# Nanobody edits against a YokE-like PH domain-containing protein

The target is a YokE-like PH domain-containing protein.

Target sequence: MGQFRKISSEELFPTEQLGPEIEGTVLFPTPNGMSELQGAYIATSERLFMNVDMGERVYERVVGMHEINGVASEEDTLTITFDIGPIKMVNLNIEDLRVFTDFLQSYIK

Starting nanobody (numbered sequentially along the chain): QVQLVETGGGLVQPGGSLRLSCTASGFTFSDYIMTWYRQAPGKQRELVAVIFPDGITTNYTDSVRGRFTISRDNTKNMVYLQMNSLKPEDTAVYYCNVWPSTSWGQGTQVTVSS

Predicted starting complex, target first:
């Protein structure tokens, strides 16, 4: 995570285990297509840390695993579905995507 | 359940102003990016403005930049759109939303006509 912050052990709950990270392009909807922002997600046994580079600031959203309704991958694309809606990340390393998807699937529902 | 209620639309003359309001519930409002979209008849819904949880970081589509201002009140779970120097091409139903939700409110109609 060169440009994004790392998760320190002090941030983890006592029973929480650090999992994989993935970096790629986060799609933000527009009328004529998707805006492309660089992002990095970090999964743990209990939470998902989603970081998006907005230029001057990195936007971070942290959710519990129970808030994730589904995870899917297709080619180099990750889709994570929440109650609030789906988030897509593209241009992903395929091995990282497989590892990340498998990890999330083991902890959601 | 995400619930979004838009108010403040109406009929206004070109050059006029309106202030739209959105009441949001069903999610932790202060954690999320909030957005305004609009949809004119027969057109795709388009993003108009974005505001980040800090209430400071914003972005606008080019056609409204300098005329519209998005703001939020995290203590009231409200997001606003101040629309100045309105043009006929701003006529649309306006929707607030929480990114990346696909749940929409009923919207509020803005009509700019002489």
């Amino acid at each position: 995570m060169g440009q994004f912050r790392k998760i320190s052990s002090e941030e983890l709950f006592p029973t929480e285990q650090l999992g994989p990270e993935i970096e790629g392009t986060v799609l933000f909807p527009t009328p004529n297509g998707m805006s492309e922002l660089q992002g990095a997600y970090i999964a743990t046994s209990e939470r998902l840390f989603m970081n998006v580079d907005m230029g001057e600031r990195v936007y971070e959203r942290v959710v519990g695993m129970h808030e994730i309704n589904g995870v899917a991958s297709e080619e180099d694309t990750l889709t994570i579905t929440f109650d609030i809606g789906p988030i897509k990340m593209v241009n992903l390393n395929i091995e990282d995507l497989r590892v990340f998807t498998d990890f999330l699937q083991s902890y959601i529902k | 359940q995400v619930q979004l209620v838009e108010t403040g639309g109406g009929l206004v003359q070109p050059g006029g102003s309106l202030r739209l309001s959105c009441t949001a519930s069903g999610f932790t409002f202060s954690d999320y990016i909030m957005t305004w979209y609009r949809q004119a008849p027969g057109k795709q819904r388009e993003l108009v403005a974005v505001i980040f949880p800090d209430g400071i970081t914003t972005n606008y589509t080019d056609s409204v930049r300098g005329r519209f201002t998005i703001s939020r009140d995290n203590t009231k779970n409200m997001v606003y759109l101040q629309m100045n120097s309105l043009k006929p091409e701003d006529t649309a139903v306006y929707y607030c939303n929480v990114w990346p939700s696909t749940s929409w409110g009923q919207g509020t109609q803005v009509t700019v006509s002489s």

All structures and binding effects described here come from computation, not experiment.

## Y32F, F52V and P100Y

In the starting nanobody, our first reference, Y32 hydrogen-bonds to target R61 and lies against target R61 and I84. Binder F52 touches target M54, and binder P100 rests on target G85, P86 and I87.

The mutant is predicted to weaken binding greatly, and no reliable complex emerges. A lost hydroxyl, a smaller side chain or a bulky ring replacing proline could each be responsible.

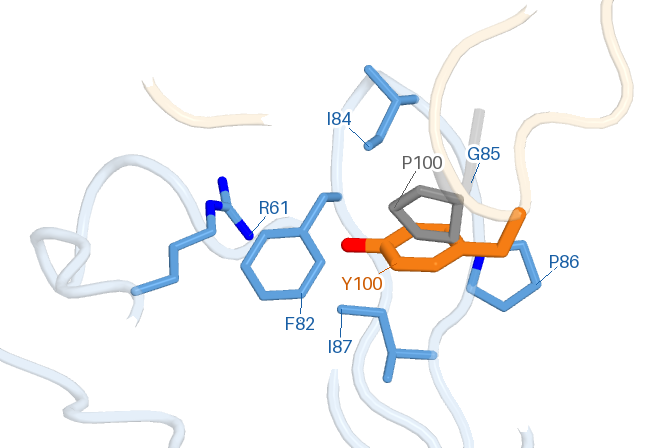
P100Y near target R61 and I84 to I87, with the old side chain gray, the new one orange and target residues blue. Throughout, dashed lines are the polar contacts of just the one model drawn; the text follows the consensus of the predictions, so the two can differ.

## D31Q and T35E

Binder D31 forms a salt bridge with target R61 and a backbone hydrogen bond to target Y59. Binder T35 has no consistent contact.

Predicted binding is again much weaker, with no dependable placement on the target. D31Q removes a charge and T35E adds one where it may be poorly accommodated, but their effects cannot be separated.

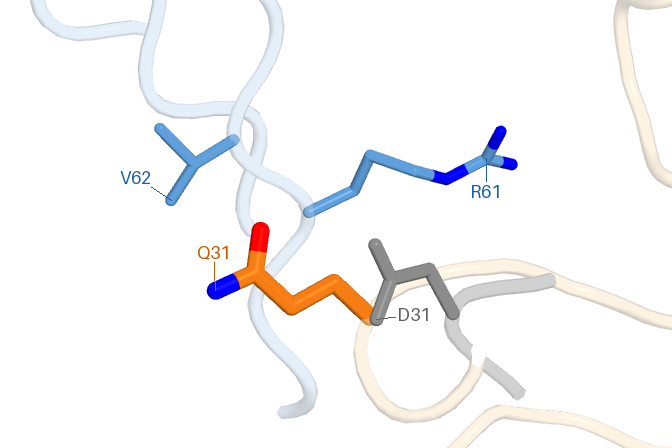
D31Q beside target R61 and V62.

## D31R and F52I

Here the binder's charge facing target R61 is reversed, and the ring touching target M54 becomes aliphatic.

Binding is predicted to stay about the same, so the reference stands. Binder R31 keeps the backbone bond to target Y59, hydrogen-bonds to the target V62 backbone and pairs with target E67. Binder I52 only grazes target M54 and R57. The original salt bridge looks replaceable, although gains and losses may be cancelling.

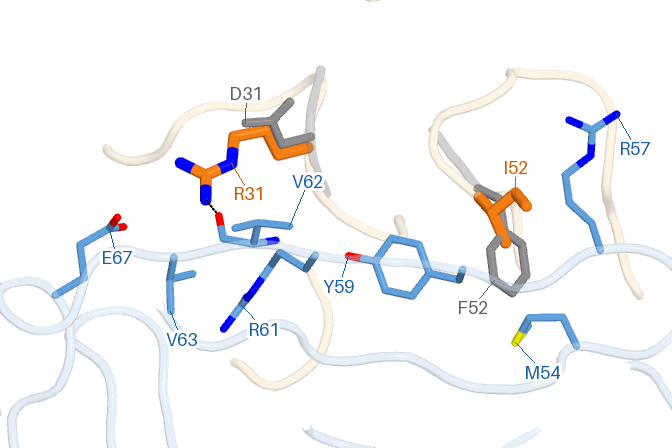
D31R and F52I with target M54, R57, Y59, R61, V62 and E67.

## I33F and P53E

Binder I33, in CDR1, and P53, in CDR2, both lean on target Y59.

Together these edits are predicted to strengthen binding greatly, and the mutant becomes the reference. Binder F33 extends across target F28 and P29 as well as Y59, while binder E53 hydrogen-bonds to target Y59. Binder W99 gains contact with target R61. Some polar contacts disappear, including the salt bridge from binder D54 to target R57. Broader hydrophobic coverage and the new hydrogen bonding plausibly outweigh them, though neither edit can claim the gain alone.

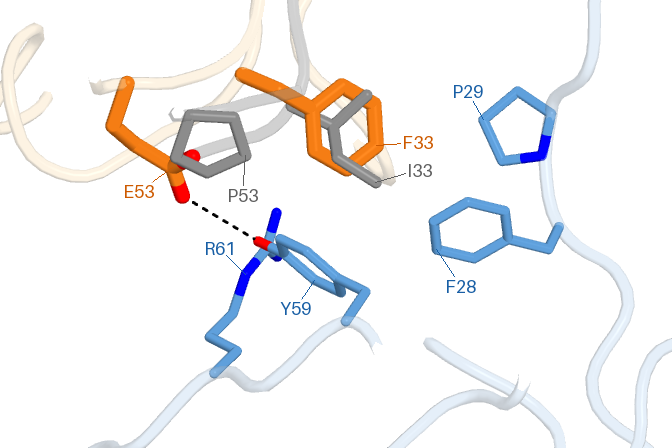
I33F and P53E with target F28, P29, Y59 and R61.

## F33V, W99M and P100H

Binder F33 covers target F28, P29 and Y59. In CDR3, binder W99 touches target V26, F28, P29, R61 and I87, and P100 lies along target I84 to I87.

The prediction is a severe weakening of binding, without a trustworthy pose. Removing both aromatic rings and the proline probably strips away too much of the surface that fits this largely nonpolar patch.

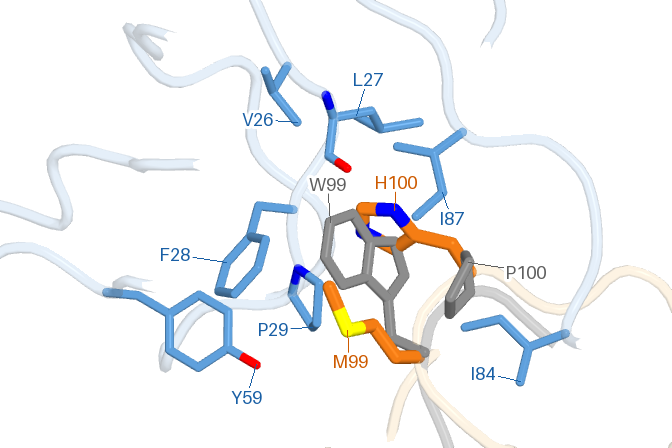
W99M and P100H near target V26 to P29, Y59, I84 and I87.

## F27E and W99D

Binder F27 sits against target I84, and binder W99 against the patch around target F28, P29 and I87.

This pair is also predicted to weaken binding sharply, and the nanobody finds no convincing position. Carboxylates are costly to remove from water, and these hydrophobic neighbors likely offer little in return.

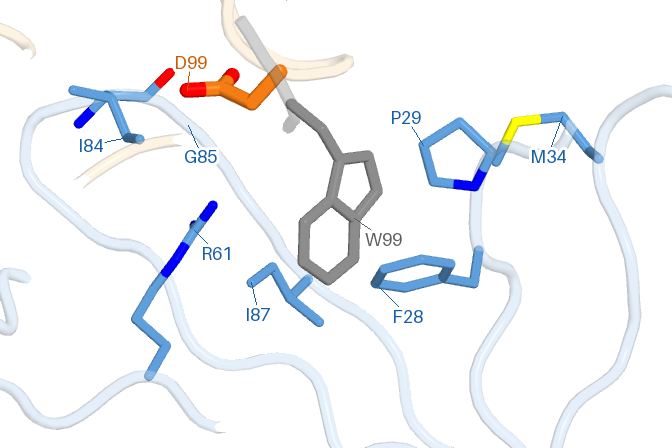
W99D, overlaid on the earlier design's pose, with target F28, P29, M34, R61, I84 and I87.

## D31T, Y32W and T57E

By now binder D31 has no persistent contact. Binder Y32 lies against target R61 and I84, and binder T57 just brushes target R57.

The combination is predicted to strengthen binding and is carried forward as the reference. Binder W32 spreads over target R61, V63, F82, I84 and I87 and hydrogen-bonds to target D83, which binder F27 and T28 now engage too. Binder E57 makes a salt bridge with target R57, while binder T31 hardly reaches target V63 and E67. The indole, a broad ring with a hydrogen-bond donor, seems well suited here, and the charge pair may also help.

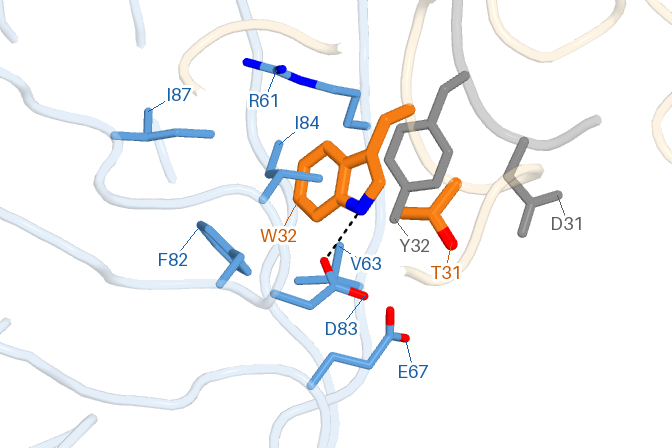
Y32W and D31T with target R61, V63, E67, F82, D83, I84 and I87.

## F52M, E53N and E57Q

In CDR2, binder F52 touches target M54 and Y59, binder E53 hydrogen-bonds to target Y59, and binder E57 pairs with target R57.

Predicted binding is essentially unchanged, and the reference is kept. Binder M52 touches target F28 and Y59. Binder N53 and Q57 stay against their partners without the hydrogen bond or salt bridge. Binder T28 trades target D83 for E67, and binder F33 gains a backbone bond to target Y59. Such compensation may explain why neither acid appears essential.

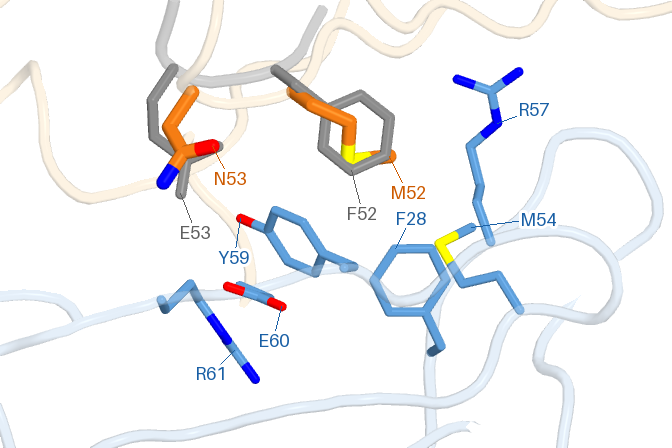
F52M and E53N with target F28, M54, R57, Y59 and R61.

## F27S, F33I and E57V

Binder F27 rests on target D83 and I84, binder F33 on target F28, P29 and Y59, and binder E57 on target R57.

A large loss of binding is predicted. The nanobody shifts, its S27 scarcely reaches target D83, and its I33 misses target P29. Binder V57 still touches target R57, but binder W32 loses its bond to target D83. Since a neutral residue at binder 57 was tolerated before, the missing rings are the likelier cause.

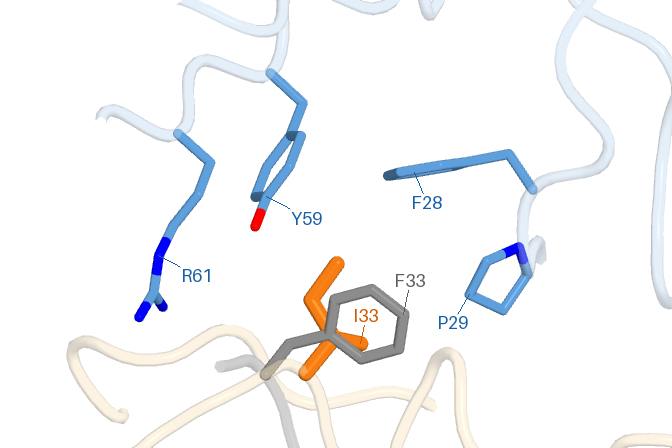
F33I with target F28, P29, Y59 and R61.

## W32F, E57D and W99F

Binder W32 fills the site around target F82, I84 and I87 and bonds to target D83. Binder E57 pairs with target R57, and binder W99 now touches target L27, P29 and M34.

These edits are predicted to weaken binding substantially. Binder F32 reaches only target R61 and I84, and binder F27 and T28 let go of target D83. Binder D57 preserves the salt bridge, and binder F99 keeps target P29 and M34. The contact losses cluster in CDR1, which casts suspicion on W32F.

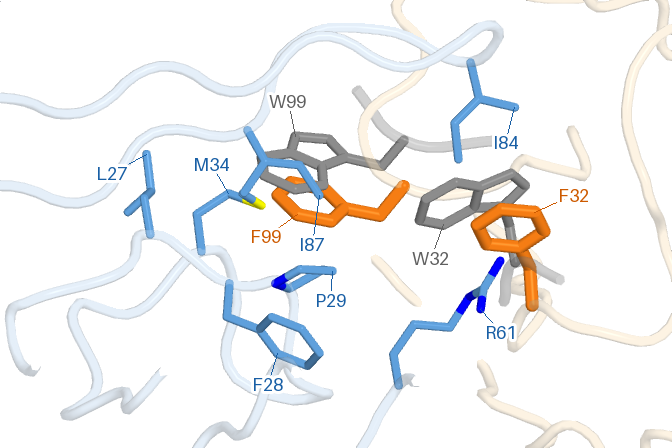
W32F and W99F with target L27, P29, M34, R61, I84 and I87.

## F27M and N59F

Binder F27 contacts target D83 and I84, while binder N59 touches target P31.

The mutant is predicted to weaken binding. Binder M27 keeps only target I84. Binder F59 reaches target T30, P31 and M54, but binder L47 loses target P31 and binder W32 loses target I87. The new ring may crowd its neighbors, or methionine may support CDR1 less well.

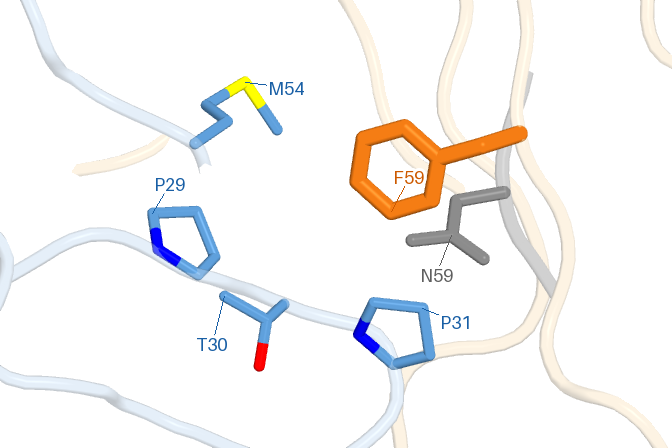
N59F with target P29, T30, P31 and M54.

## W32Y and W99F

Binder 32 returns to tyrosine, giving up the indole that spans target R61 to I87. The binder tryptophan on target L27, P29 and M34 again becomes phenylalanine.

Binding is predicted to be far weaker. Binder Y32 hydrogen-bonds to target R61 and touches target I84, but misses target V63, F82 and I87, and CDR1 again releases target D83. Binder F99 keeps target P29 and M34. A smaller ring at binder 32 seems inadequate, though W99F accompanies it both times.

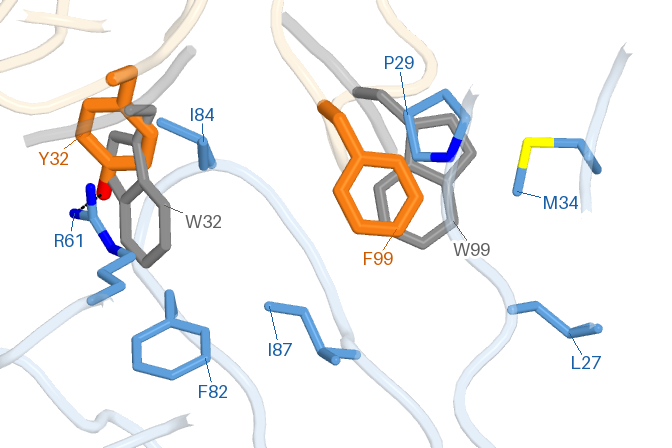
W32Y and W99F with target L27, P29, M34, R61, F82, I84 and I87.

## N59I and W99F

Binder N59, on target P31, becomes isoleucine, and binder W99, on target L27, P29 and M34, becomes phenylalanine.

This mutant is predicted to strengthen binding and takes over as the reference. Binder I59 lies against target T30 and P31, and binder F99 against target L27 and M34. Binder F33 moves from target Y59 to R61, while binder L47 and V50 settle on target G33 and P29, respectively. A branched nonpolar residue plausibly suits this proline-containing target loop. Neither edit is isolated, but W99F is evidently acceptable here, which further implicates the loss of binder W32 in the earlier mutants.

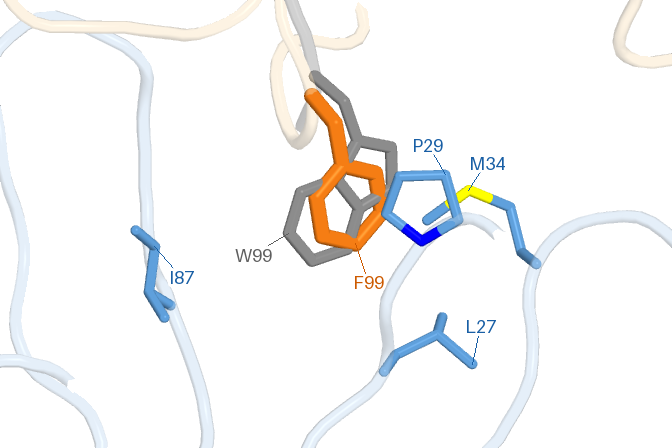
W99F with target L27, P29, M34 and I87.

## V50Y, F52N and F99Y

Binder V50 touches target P29, binder F52 covers target F28, M54 and Y59, and binder F99 meets target L27 and M34.

Weaker binding is predicted. Binder Y50 adds target F28 and binder Y99 keeps the same partners, but binder N52 is barely within reach of target Y59. Binder E53 also loses a salt bridge it had formed with target R61. Isoleucine and methionine were tolerated at binder 52, so a small polar residue there may be the problem.

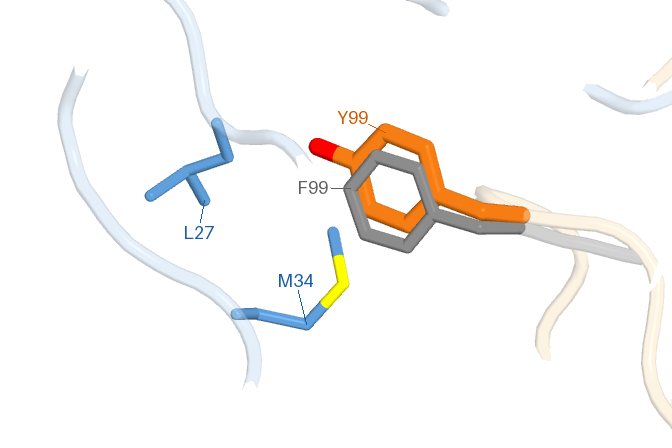
F99Y with target L27 and M34.

## T28W and F33R

Binder T28 hydrogen-bonds to target D83 through both backbone and side chain. Binder F33 lies on target F28, P29 and R61.

The edits are predicted to weaken binding markedly. In a shifted pose, binder W28 retains the backbone bond and leans on target D83, while binder R33 turns to target Y59 and the target E60 backbone. Arginine probably suits neither the hydrophobic patch nor the positive charge of target R61.

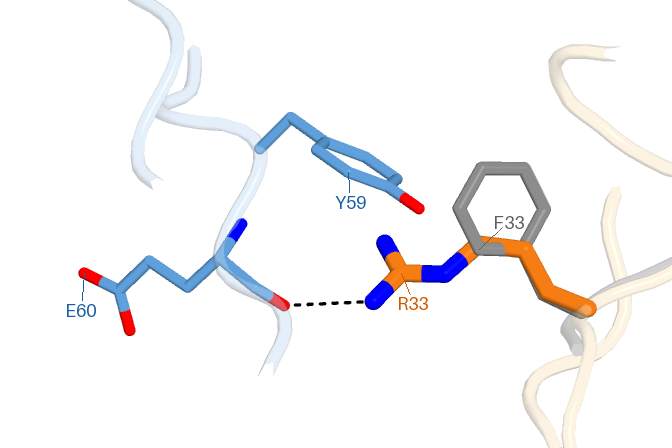
F33R with target Y59 and E60, the old binder overlaid on the new pose.

## F33D and P100G

Binder F33 covers target F28, P29 and R61, and binder P100 sits on target I84, G85 and I87.

Predicted binding falls steeply. Binder D33 touches and hydrogen-bonds to target Y59, leaving its predecessor's patch, and binder G100 only skims target F28, P29 and P86. Binder F52 loses target F28 and M54. Both edits remove nonpolar surface, and glycine may also loosen CDR3.

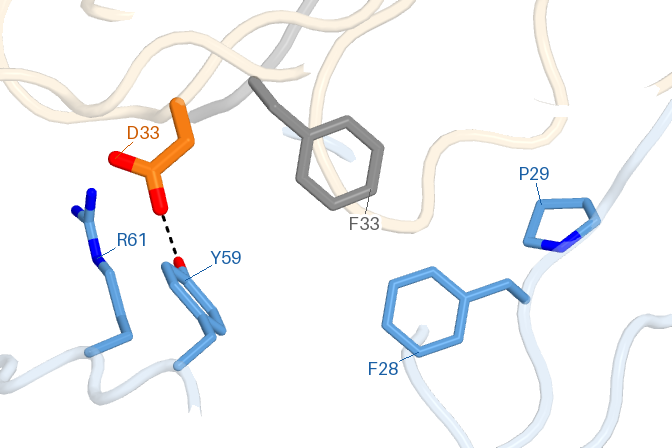
F33D with target F28, P29, Y59 and R61.

## W32H and V98L

Binder W32 contacts target R61, F82, I84 and I87 and bonds to target D83. Binder V98 also touches target I84.

This mutant is predicted to weaken binding greatly, and it adopts a different pose. Binder H32 makes only glancing contact with target Y59, E60 and R61, and binder L98 moves to target R61. Histidine can donate a hydrogen bond but probably lacks the necessary bulk, and leucine may add to the disruption.

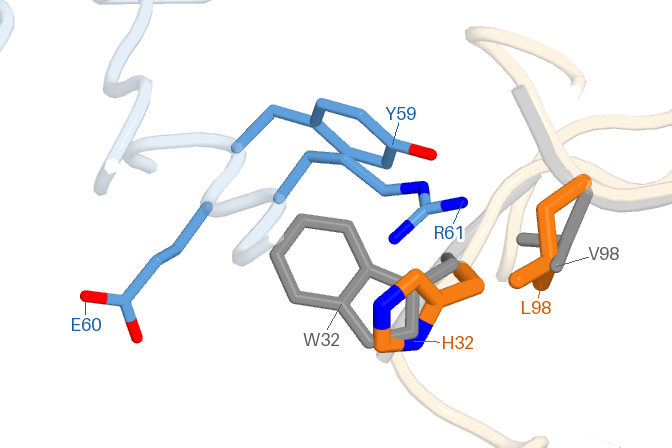
W32H and V98L with target Y59, E60 and R61, the old binder overlaid on the new pose.

## What the predictions favor

The best design is the N59I and W99F mutant, which also carries D31T, Y32W, I33F, P53E and T57E. It has a confidently modelled interface and is predicted to bind far more strongly than the starting nanobody.

Final sequence: QVQLVETGGGLVQPGGSLRLSCTASGFTFSTWFMTWYRQAPGKQRELVAVIFEDGIETIYTDSVRGRFTISRDNTKNMVYLQMNSLKPEDTAVYYCNVFPSTSWGQGTQVTVSS

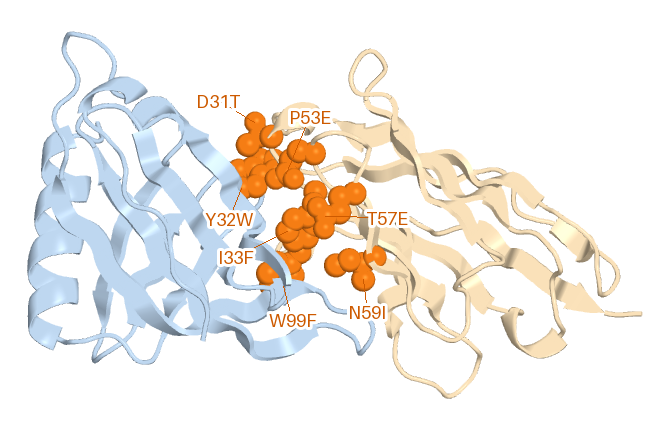
The final complex, with the target pale blue, the binder pale orange and side chains that differ from the start as orange spheres.

The predictions favor an aromatic center in CDR1: tryptophan at binder 32, reaching target F82, I84 and I87 and bonding to target D83, and phenylalanine at binder 33, over target F28, P29 and R61. Binder F27 and T28 support this at target D83. In CDR3, they favor an aromatic at binder 99, against target L27 and M34, and proline at binder 100, beside the backbone hydrogen bond from binder S101 to target I84.

In CDR2, a sizeable hydrophobic residue suits binder 52, and isoleucine at binder 59 fits target T30 and P31. Glutamates at binder 53 and 57 complement target R61 and R57 but appear replaceable, and binder 31 is permissive.

The changes to avoid are smaller rings at binder 32, small or charged residues at 33, acids at 27 or 99, and loss of P100. These were always tested alongside other edits, so each is an inference, but together they suggest that this target rewards well-fitted nonpolar surface more than any one salt bridge.